Q: The target is a TIGR02647 family protein from Spongiibacter.

Target sequence: MRMSDSILQEIRVLSQFNPASGLEGIKVHHDADPALIAATERLFSKGIISRIDGGYLTDAGIELMRHLDSLTTVLGTHMESASLH

Starting minibinder: SPPAARRVETRRLRLTDADGQTATLTVRPVELSEREYGIQVNFSELKGLDEQQFLQYLRFRREFRRRNPSRRLYIQLSNGDPDPAAIERYPRQ

The predicted pose of the binder on its target:
């Protein structure tokens, strides 16, 4: 199954959020790419993020991000093992 | 004489993957207040990163948090060079 561009843009936005911290807010600025803005709005309408232009992950968003982290860890065989702490 | 302007230091992160592919990411960190830090990130450049380069960008963000663990961090994704001092702040709901 091919992923649509809309799904890929939502994943791109979701990857900006830090599920471990309530102190990191994301803002998609109004001059950003229209596809990014639209993806951010869709994530908000799905209850994944707290604001139409970003904000923070909801509880549902945190759970979704854990699955994304698992996928990218397994699929990213070239990932540099940088310190992430 | 006018007061000293808050410094906004443009930084260009050089991000390299395991295959030797290099990308540049422009970031503009700015102290917004004693408890708040902002980082404006060039989205067009961010969109072009591969997974390993993106992880290096996340490391950069985490280093800012580690230095000031009680500070809120506001990340603004934009395509232009907007004024980083105008980064919108929004507390967690």
């Amino acid at each position: 199954m091919r992923m649509s561009d809309s799904i890929l843009q939502e994943i791109r936005v979701l990857s900006q959020f830090n599920p471990a911290s309530g102190l990191e807010g994301i803002k998609v600025h109004h001059d950003a790419d229209p596809a990014l803005i639209a993806a951010t709005e869709r994530l908000f309408s799905k209850g994944i993020i707290s604001r139409i232009d970003g904000g923070y992950l909801t509880d549902a968003g945190i759970e979704l991000m854990r699955h994304l982290d698992s996928l990218t860890t397994v699929l990213g065989t070239h990932m540099e093992s940088a310190s992430l702490h | 004489s006018p007061p000293a302007a808050r410094r906004v230091e443009t930084r260009r992160l050089r991000l390299t993957d395991a295959d030797g592919q290099t990308a540049t990411l422009t970031v503009r960190p700015v102290e917004l207040s004693e408890r708040e830090y902002g980082i404006q990130v060039n989205f067009s450049e961010l969109k072009g990163l591969d997974e390993q380069q993106f992880l290096q960008y996340l490391r950069f963000r985490r280093e800012f948090r580690r230095r000031n663990p009680s500070r809120r961090l506001y990340i603004q994704l934009s395509n232009g060079d907007p004024d980083p001092a105008a980064i919108e702040r929004y507390p967690r709901q």

Every structure and binding outcome discussed here is computed, not measured. What happens when the binder takes Glu51 to Asp and Leu77 to His?

A: Glu51, in helix 2, has no steady target contact. Leu77, in strand 4, rests against target Gln16 and Val28 and shares backbone hydrogen bonds with Lys27 and His29. The variant is predicted to bind far worse and is dropped. No reliable complex emerges. Polar histidine may fit poorly where leucine sat, but the mutations are not separated.

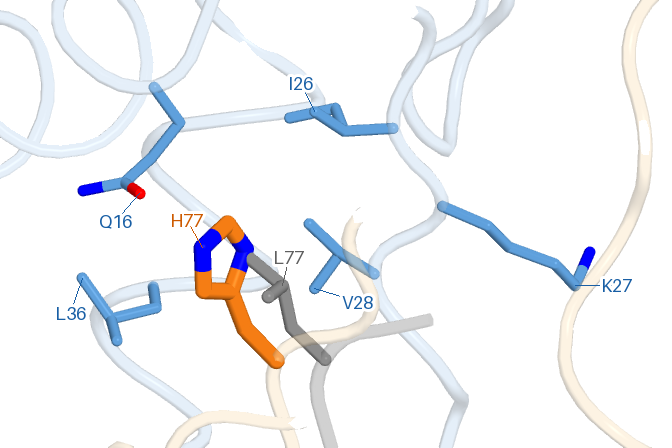
Binder Leu77 (gray) to His (orange), with target Gln16, Ile26, Lys27, Val28 and Leu36 (blue). Dashes in these pictures mark polar contacts in a single prediction; the text counts only contacts that most of the models share.

Q: What about Leu73 to Ile?

A: Binder Leu73, in strand 4, pairs its backbone with target Leu23 and Gly25 and touches Glu24. Computed binding goes up, making this the working design. Isoleucine keeps those contacts. Binder Leu77 gains target Ile26, while binder Arg65 and Gln76 stop resting against target Glu24 and Lys27, respectively. Beta-branched side chains favor strands, so isoleucine may steady the pairing.

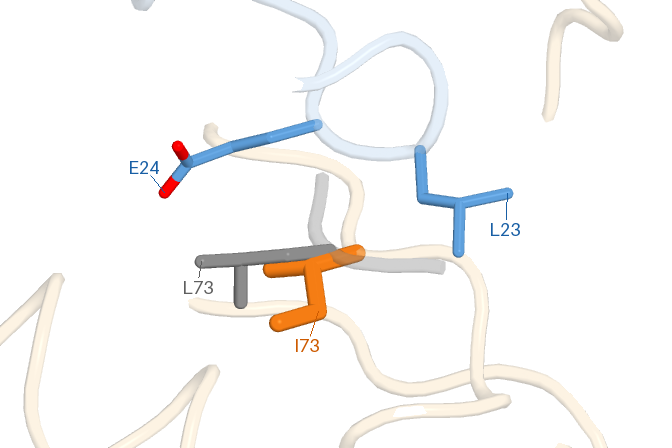
Binder Leu73 to Ile, with target Leu23 and Glu24.

Q: And Gln76 to Asn, along the same strand?

A: Gln76 lies against target His29. The variant underperforms the working design in silico, so glutamine stays. Asparagine touches target Lys27 and His29 and hydrogen bonds to the latter, but binder Glu88 loses its salt bridge to target Arg51. That loss may outweigh the gains.

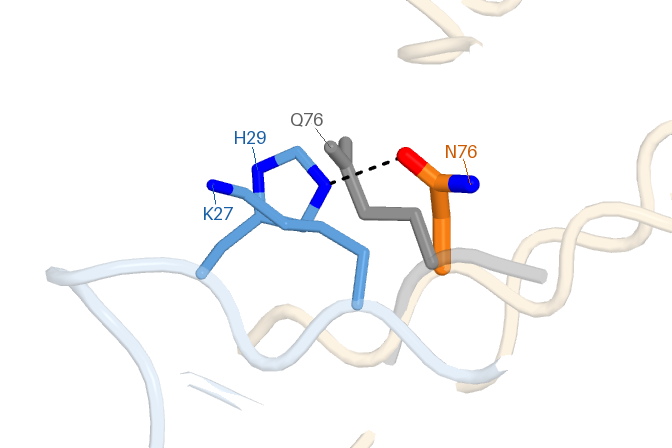
Binder Gln76 to Asn, with target Lys27 and His29.

Q: How does Glu88 to Ile fare?

A: This binder loop residue forms salt bridges with target Lys27 and Arg51, near the like-charged Asp53. Computed binding goes down sharply, and the mutation is discarded. Isoleucine merely touches Lys27, and binder Tyr90 loses hydrogen bonds to the target backbone at Gly25 and Ile26. Attraction to the basic residues probably matters more than repulsion from Asp53.

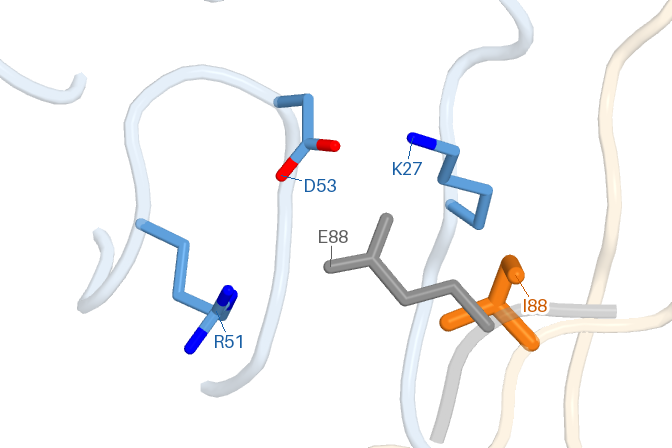
Binder Glu88 to Ile, with target Lys27, Arg51 and Asp53.

Q: What does Arg62 to Phe do?

A: In the working design, Arg62 of helix 2 has no lasting contact with the target. The variant is predicted to bind far worse and is set aside. The binder can no longer be placed with confidence, which the contacts do not explain.

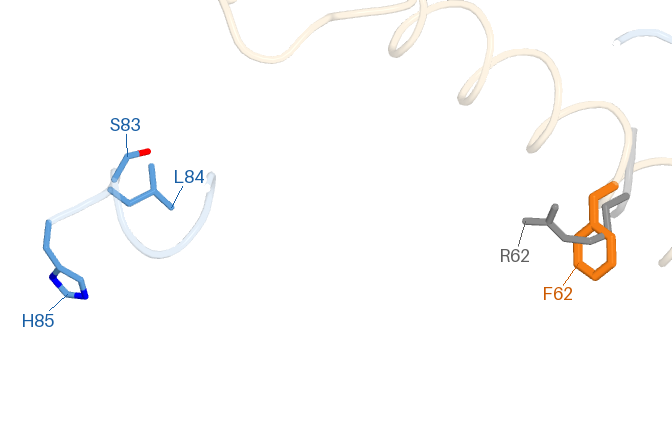
Binder Arg62 to Phe, with target Ser83, Leu84 and His85.

Q: And Leu55 to Glu, in that same helix?

A: Leu55 also lacks a steady target partner. Computed binding is essentially unchanged, so the working design keeps leucine. The glutamate sits near the like-charged target Glu80, while binder Tyr57 gains a hydrogen bond to target Gln16. These effects may be small or may cancel.

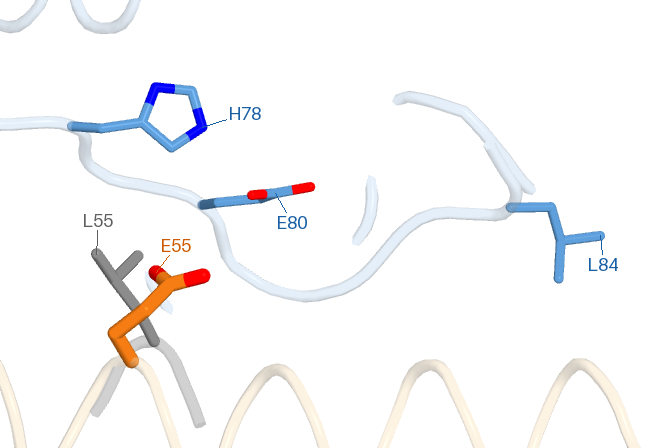
Binder Leu55 to Glu, with target His78, Glu80 and Leu84.

Q: What comes of Glu88 to Asn?

A: This replaces the binder's salt-bridge partner for target Lys27 and Arg51. It is expected to reduce affinity greatly and is not kept. Asparagine touches Lys27 without either bridge, and binder Tyr90 loses contact with target Gly25. Polarity alone seems no substitute for negative charge.

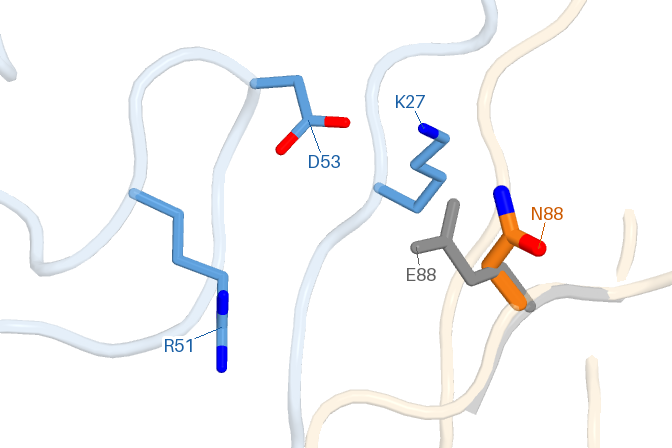
Binder Glu88 to Asn, with target Lys27, Arg51 and Asp53.

Q: How about Leu77 to Thr?

A: Binder Leu77 now nestles against target Gln16 and Ile26, with its backbone paired to Lys27 and His29. The variant underperforms heavily in silico, so leucine remains. Threonine preserves the backbone bonds but loses the side-chain contacts, suggesting that this site needs a larger hydrophobic group as well as strand pairing.

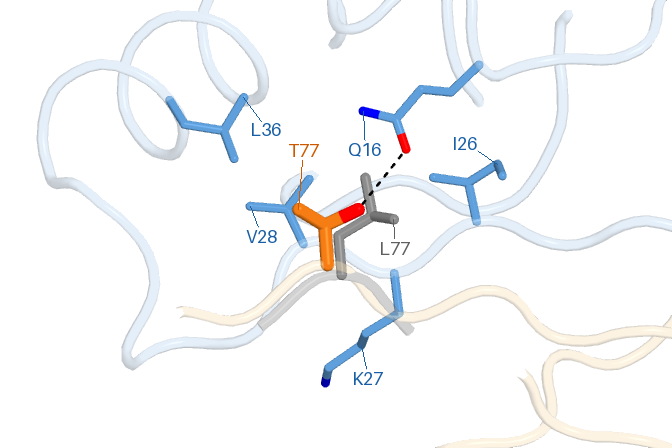
Binder Leu77 to Thr, with target Gln16, Ile26, Lys27, Val28 and Leu36.

Q: What about Asn79 to Asp?

A: Asn79, in the binder loop after strand 4, hydrogen bonds through its backbone to target Asp31 and touches Ala32. The variant is predicted to bind better and becomes the working design. Aspartate retains these contacts and adds a hydrogen bond to the backbone of target Asp33, while binder Phe43 shifts from Asp33 to target Val28. A carboxylate is a good acceptor for a backbone NH, which may explain the gain despite the acidic neighbors.

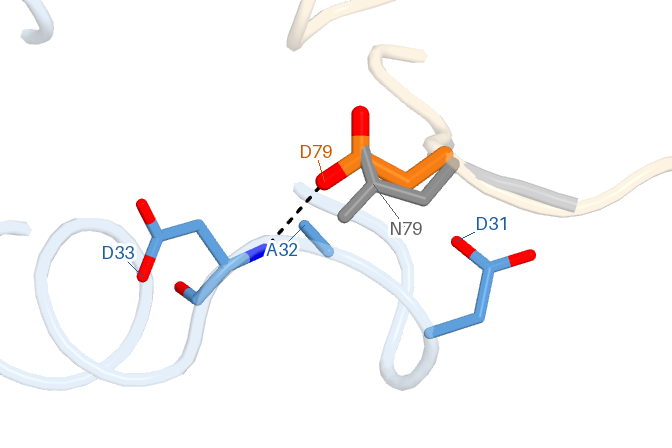
Binder Asn79 to Asp, with target Asp31, Ala32 and Asp33.

Q: What happens with Glu88 to Leu?

A: Binder Glu88 still bridges to target Lys27 and Arg51. Computed binding falls steeply, and glutamate is retained. Leucine leans on Lys27 but cannot pair with its charge, again pointing to the lost salt bridges as the likely cause.

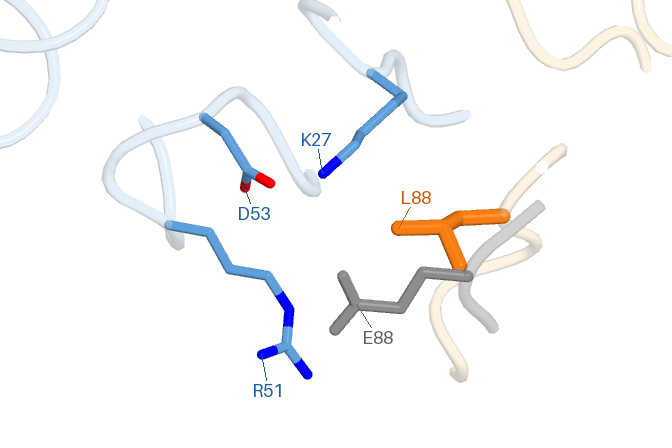
Binder Glu88 to Leu, with target Lys27, Arg51 and Asp53.

Q: And Arg61 to Leu together with Arg71 to Phe?

A: Binder Arg61, in helix 2, hydrogen bonds to the backbone of target Gln16 and forms a salt bridge with Glu24. Arg71, in a binder loop, only grazes target Leu23. The pair is predicted to bind far worse and is dropped. The binder docks differently, with Leu61 against target Leu68 and Phe71 lacking a steady partner. Losing Arg61's polar contacts is a plausible cause, though either mutation could contribute.

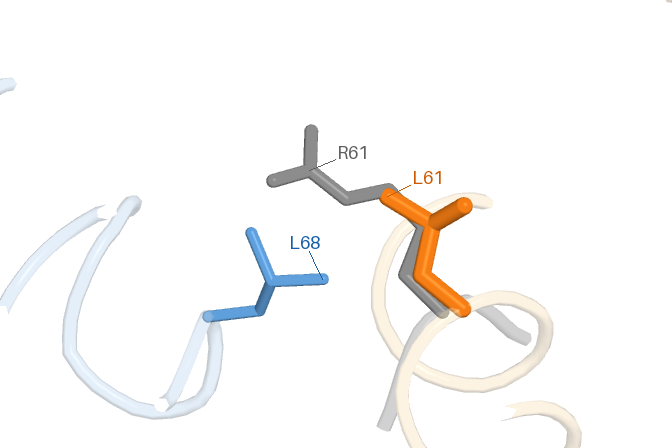
Binder Arg61 to Leu, with target Leu68 and the old binder overlaid on the new placement.

Q: What about Tyr74 to Phe with Pro82 to Leu?

A: Binder Tyr74, in strand 4, brushes target Gly25 and Tyr56, while Pro82, in a binder loop, rests on target His29. This variant underperforms by a wide margin in silico, and neither mutation is kept. The new residues make much the same contacts, but binder Glu88 loses its bridge to target Arg51, and binder Arg72 its hydrogen bond to target Gly22. Removing the hydroxyl or the rigid proline may disturb the interface indirectly.

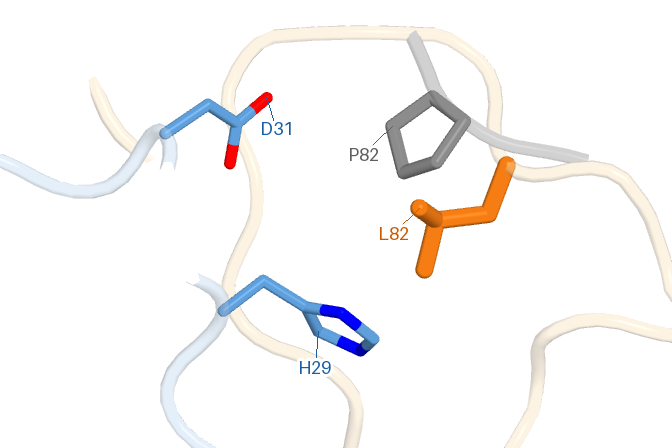
Binder Pro82 to Leu, with target His29 and Asp31.

Q: How does Phe54 to Leu do?

A: Phe54, in binder helix 2, lies against Ser15 and Gln16 on a target helix. A large reduction in affinity is expected, so phenylalanine stays. Leucine only skims those residues, suggesting that the broad ring is needed to cover this surface.

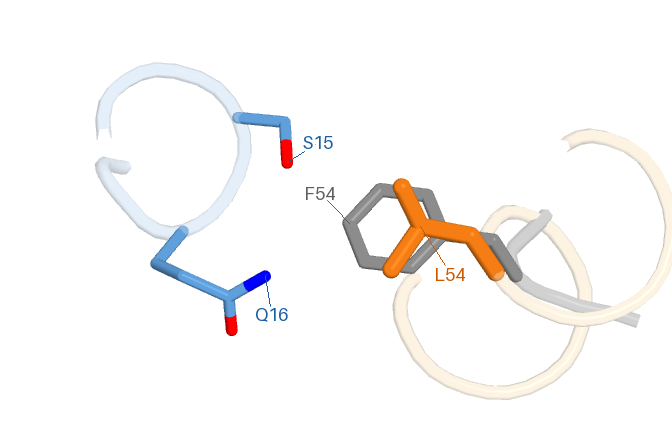
Binder Phe54 to Leu, with target Ser15 and Gln16.

Q: And Arg65 to Thr with Arg72 to Phe?

A: Both binder arginines touch target Leu23, Arg65 from helix 2 and Arg72 from strand 4. Arg72 also hydrogen bonds to target Tyr56 and the Gly22 backbone. Computed binding goes far down, leaving the working design unchanged. Thr65 gains a hydrogen bond to target Glu24, while Phe72 keeps only the Leu23 contact. Arg72's lost hydrogen bonds may be responsible, but their effect is not isolated.

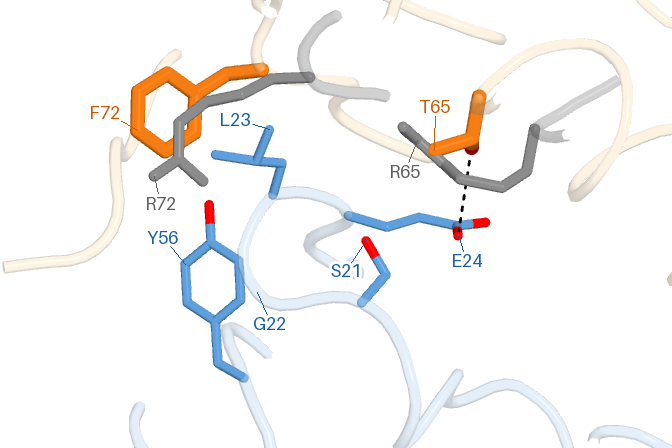
Binder Arg65 to Thr and Arg72 to Phe, with target Gly22, Leu23, Glu24 and Tyr56.

Q: What does Glu88 to Pro do?

A: It removes the binder carboxylate that engages target Lys27 and Arg51. The variant is predicted to bind far worse and is discarded. Proline touches Lys27 without a salt bridge, and binder Tyr90 loses its hold on target Ile26. As with isoleucine, asparagine and leucine, the missing charge is the simplest explanation.

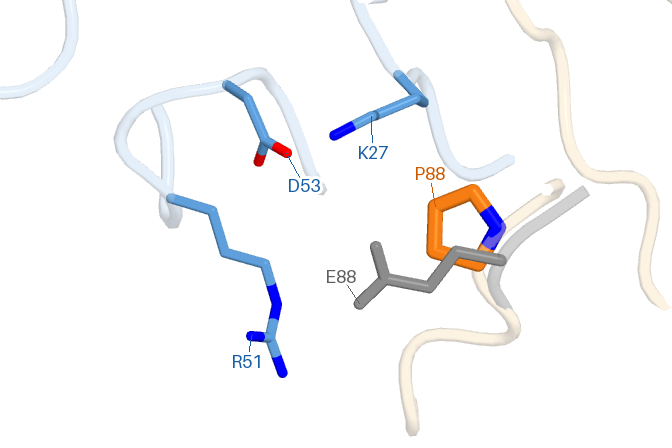
Binder Glu88 to Pro, with target Lys27, Arg51 and Asp53.

Q: How about Pro29 to Ile with Phe43 to Thr?

A: Binder Pro29, in strand 2, makes no steady target contact, and Phe43, in helix 1, sits against target Val28 and Leu36. The variant outperforms the working design in silico and replaces it. Ile29 stays off the interface, while Thr43 touches target Ala32 and Leu36 and hydrogen bonds to the Asp33 backbone. The backbones of binder Leu46 and Leu49 also gain hydrogen bonds to target Arg12. The smaller, polar threonine may let helix 1 settle better, though Ile29 could contribute through the fold.

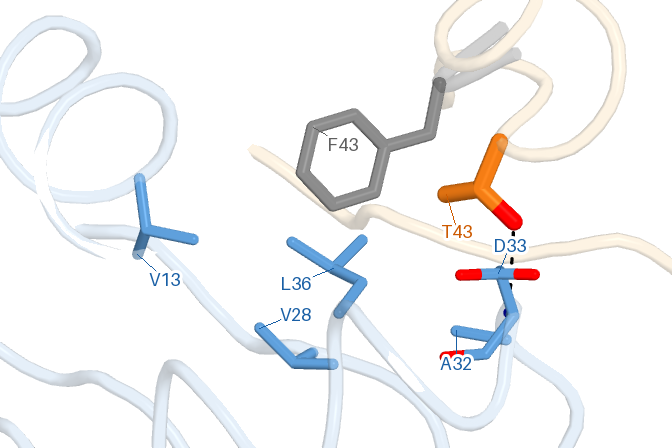
Binder Phe43 to Thr, with target Val13, Val28, Ala32, Asp33 and Leu36.

Q: Which design comes out best overall?

A: The one carrying Pro29 to Ile, Phe43 to Thr, Leu73 to Ile and Asn79 to Asp. It is predicted to bind far better than the starting design, with a confidently modelled interface.

Final sequence: SPPAARRVETRRLRLTDADGQTATLTVRIVELSEREYGIQVNTSELKGLDEQQFLQYLRFRREFRRRNPSRRIYIQLSDGDPDPAAIERYPRQ

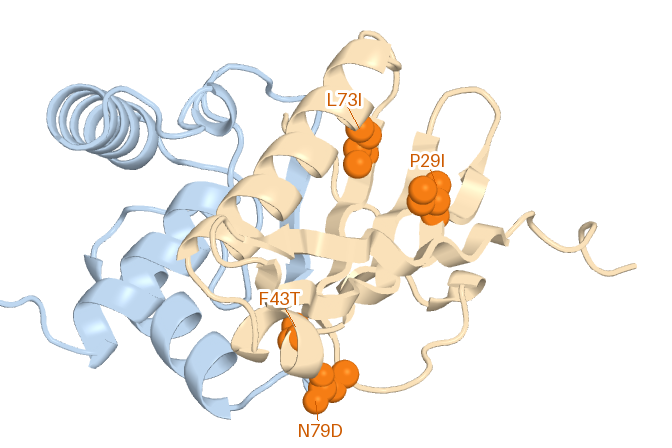
The final complex, with the target pale blue, the binder pale orange and the mutated side chains as orange spheres.

Q: What does this target want from a binder?

A: The predictions favor a binder strand whose backbone pairs with target Leu23, Gly25, Lys27 and His29, with beta-branched isoleucine at 73, glutamine at 76 and hydrophobic leucine at 77. Around it, they favor a negative charge at binder 88 for target Lys27, aspartate at 79 beside the target's Asp31 loop, and an aromatic ring at 54 against target Gln16. Paired mutations give less direct support for small, polar Thr43 alongside Ile29, and for binder Arg61, Arg65 and Arg72 reaching the target's Gly22 to Glu24 stretch.

The predictions disfavor neutralizing binder Glu88, shrinking Phe54, Gln76 or Leu77, and trading interface arginines for hydrophobic residues. They also disfavor Tyr74 to Phe combined with Pro82 to Leu, and Arg62 to Phe, which shows that a position without steady target contact is not necessarily free to change.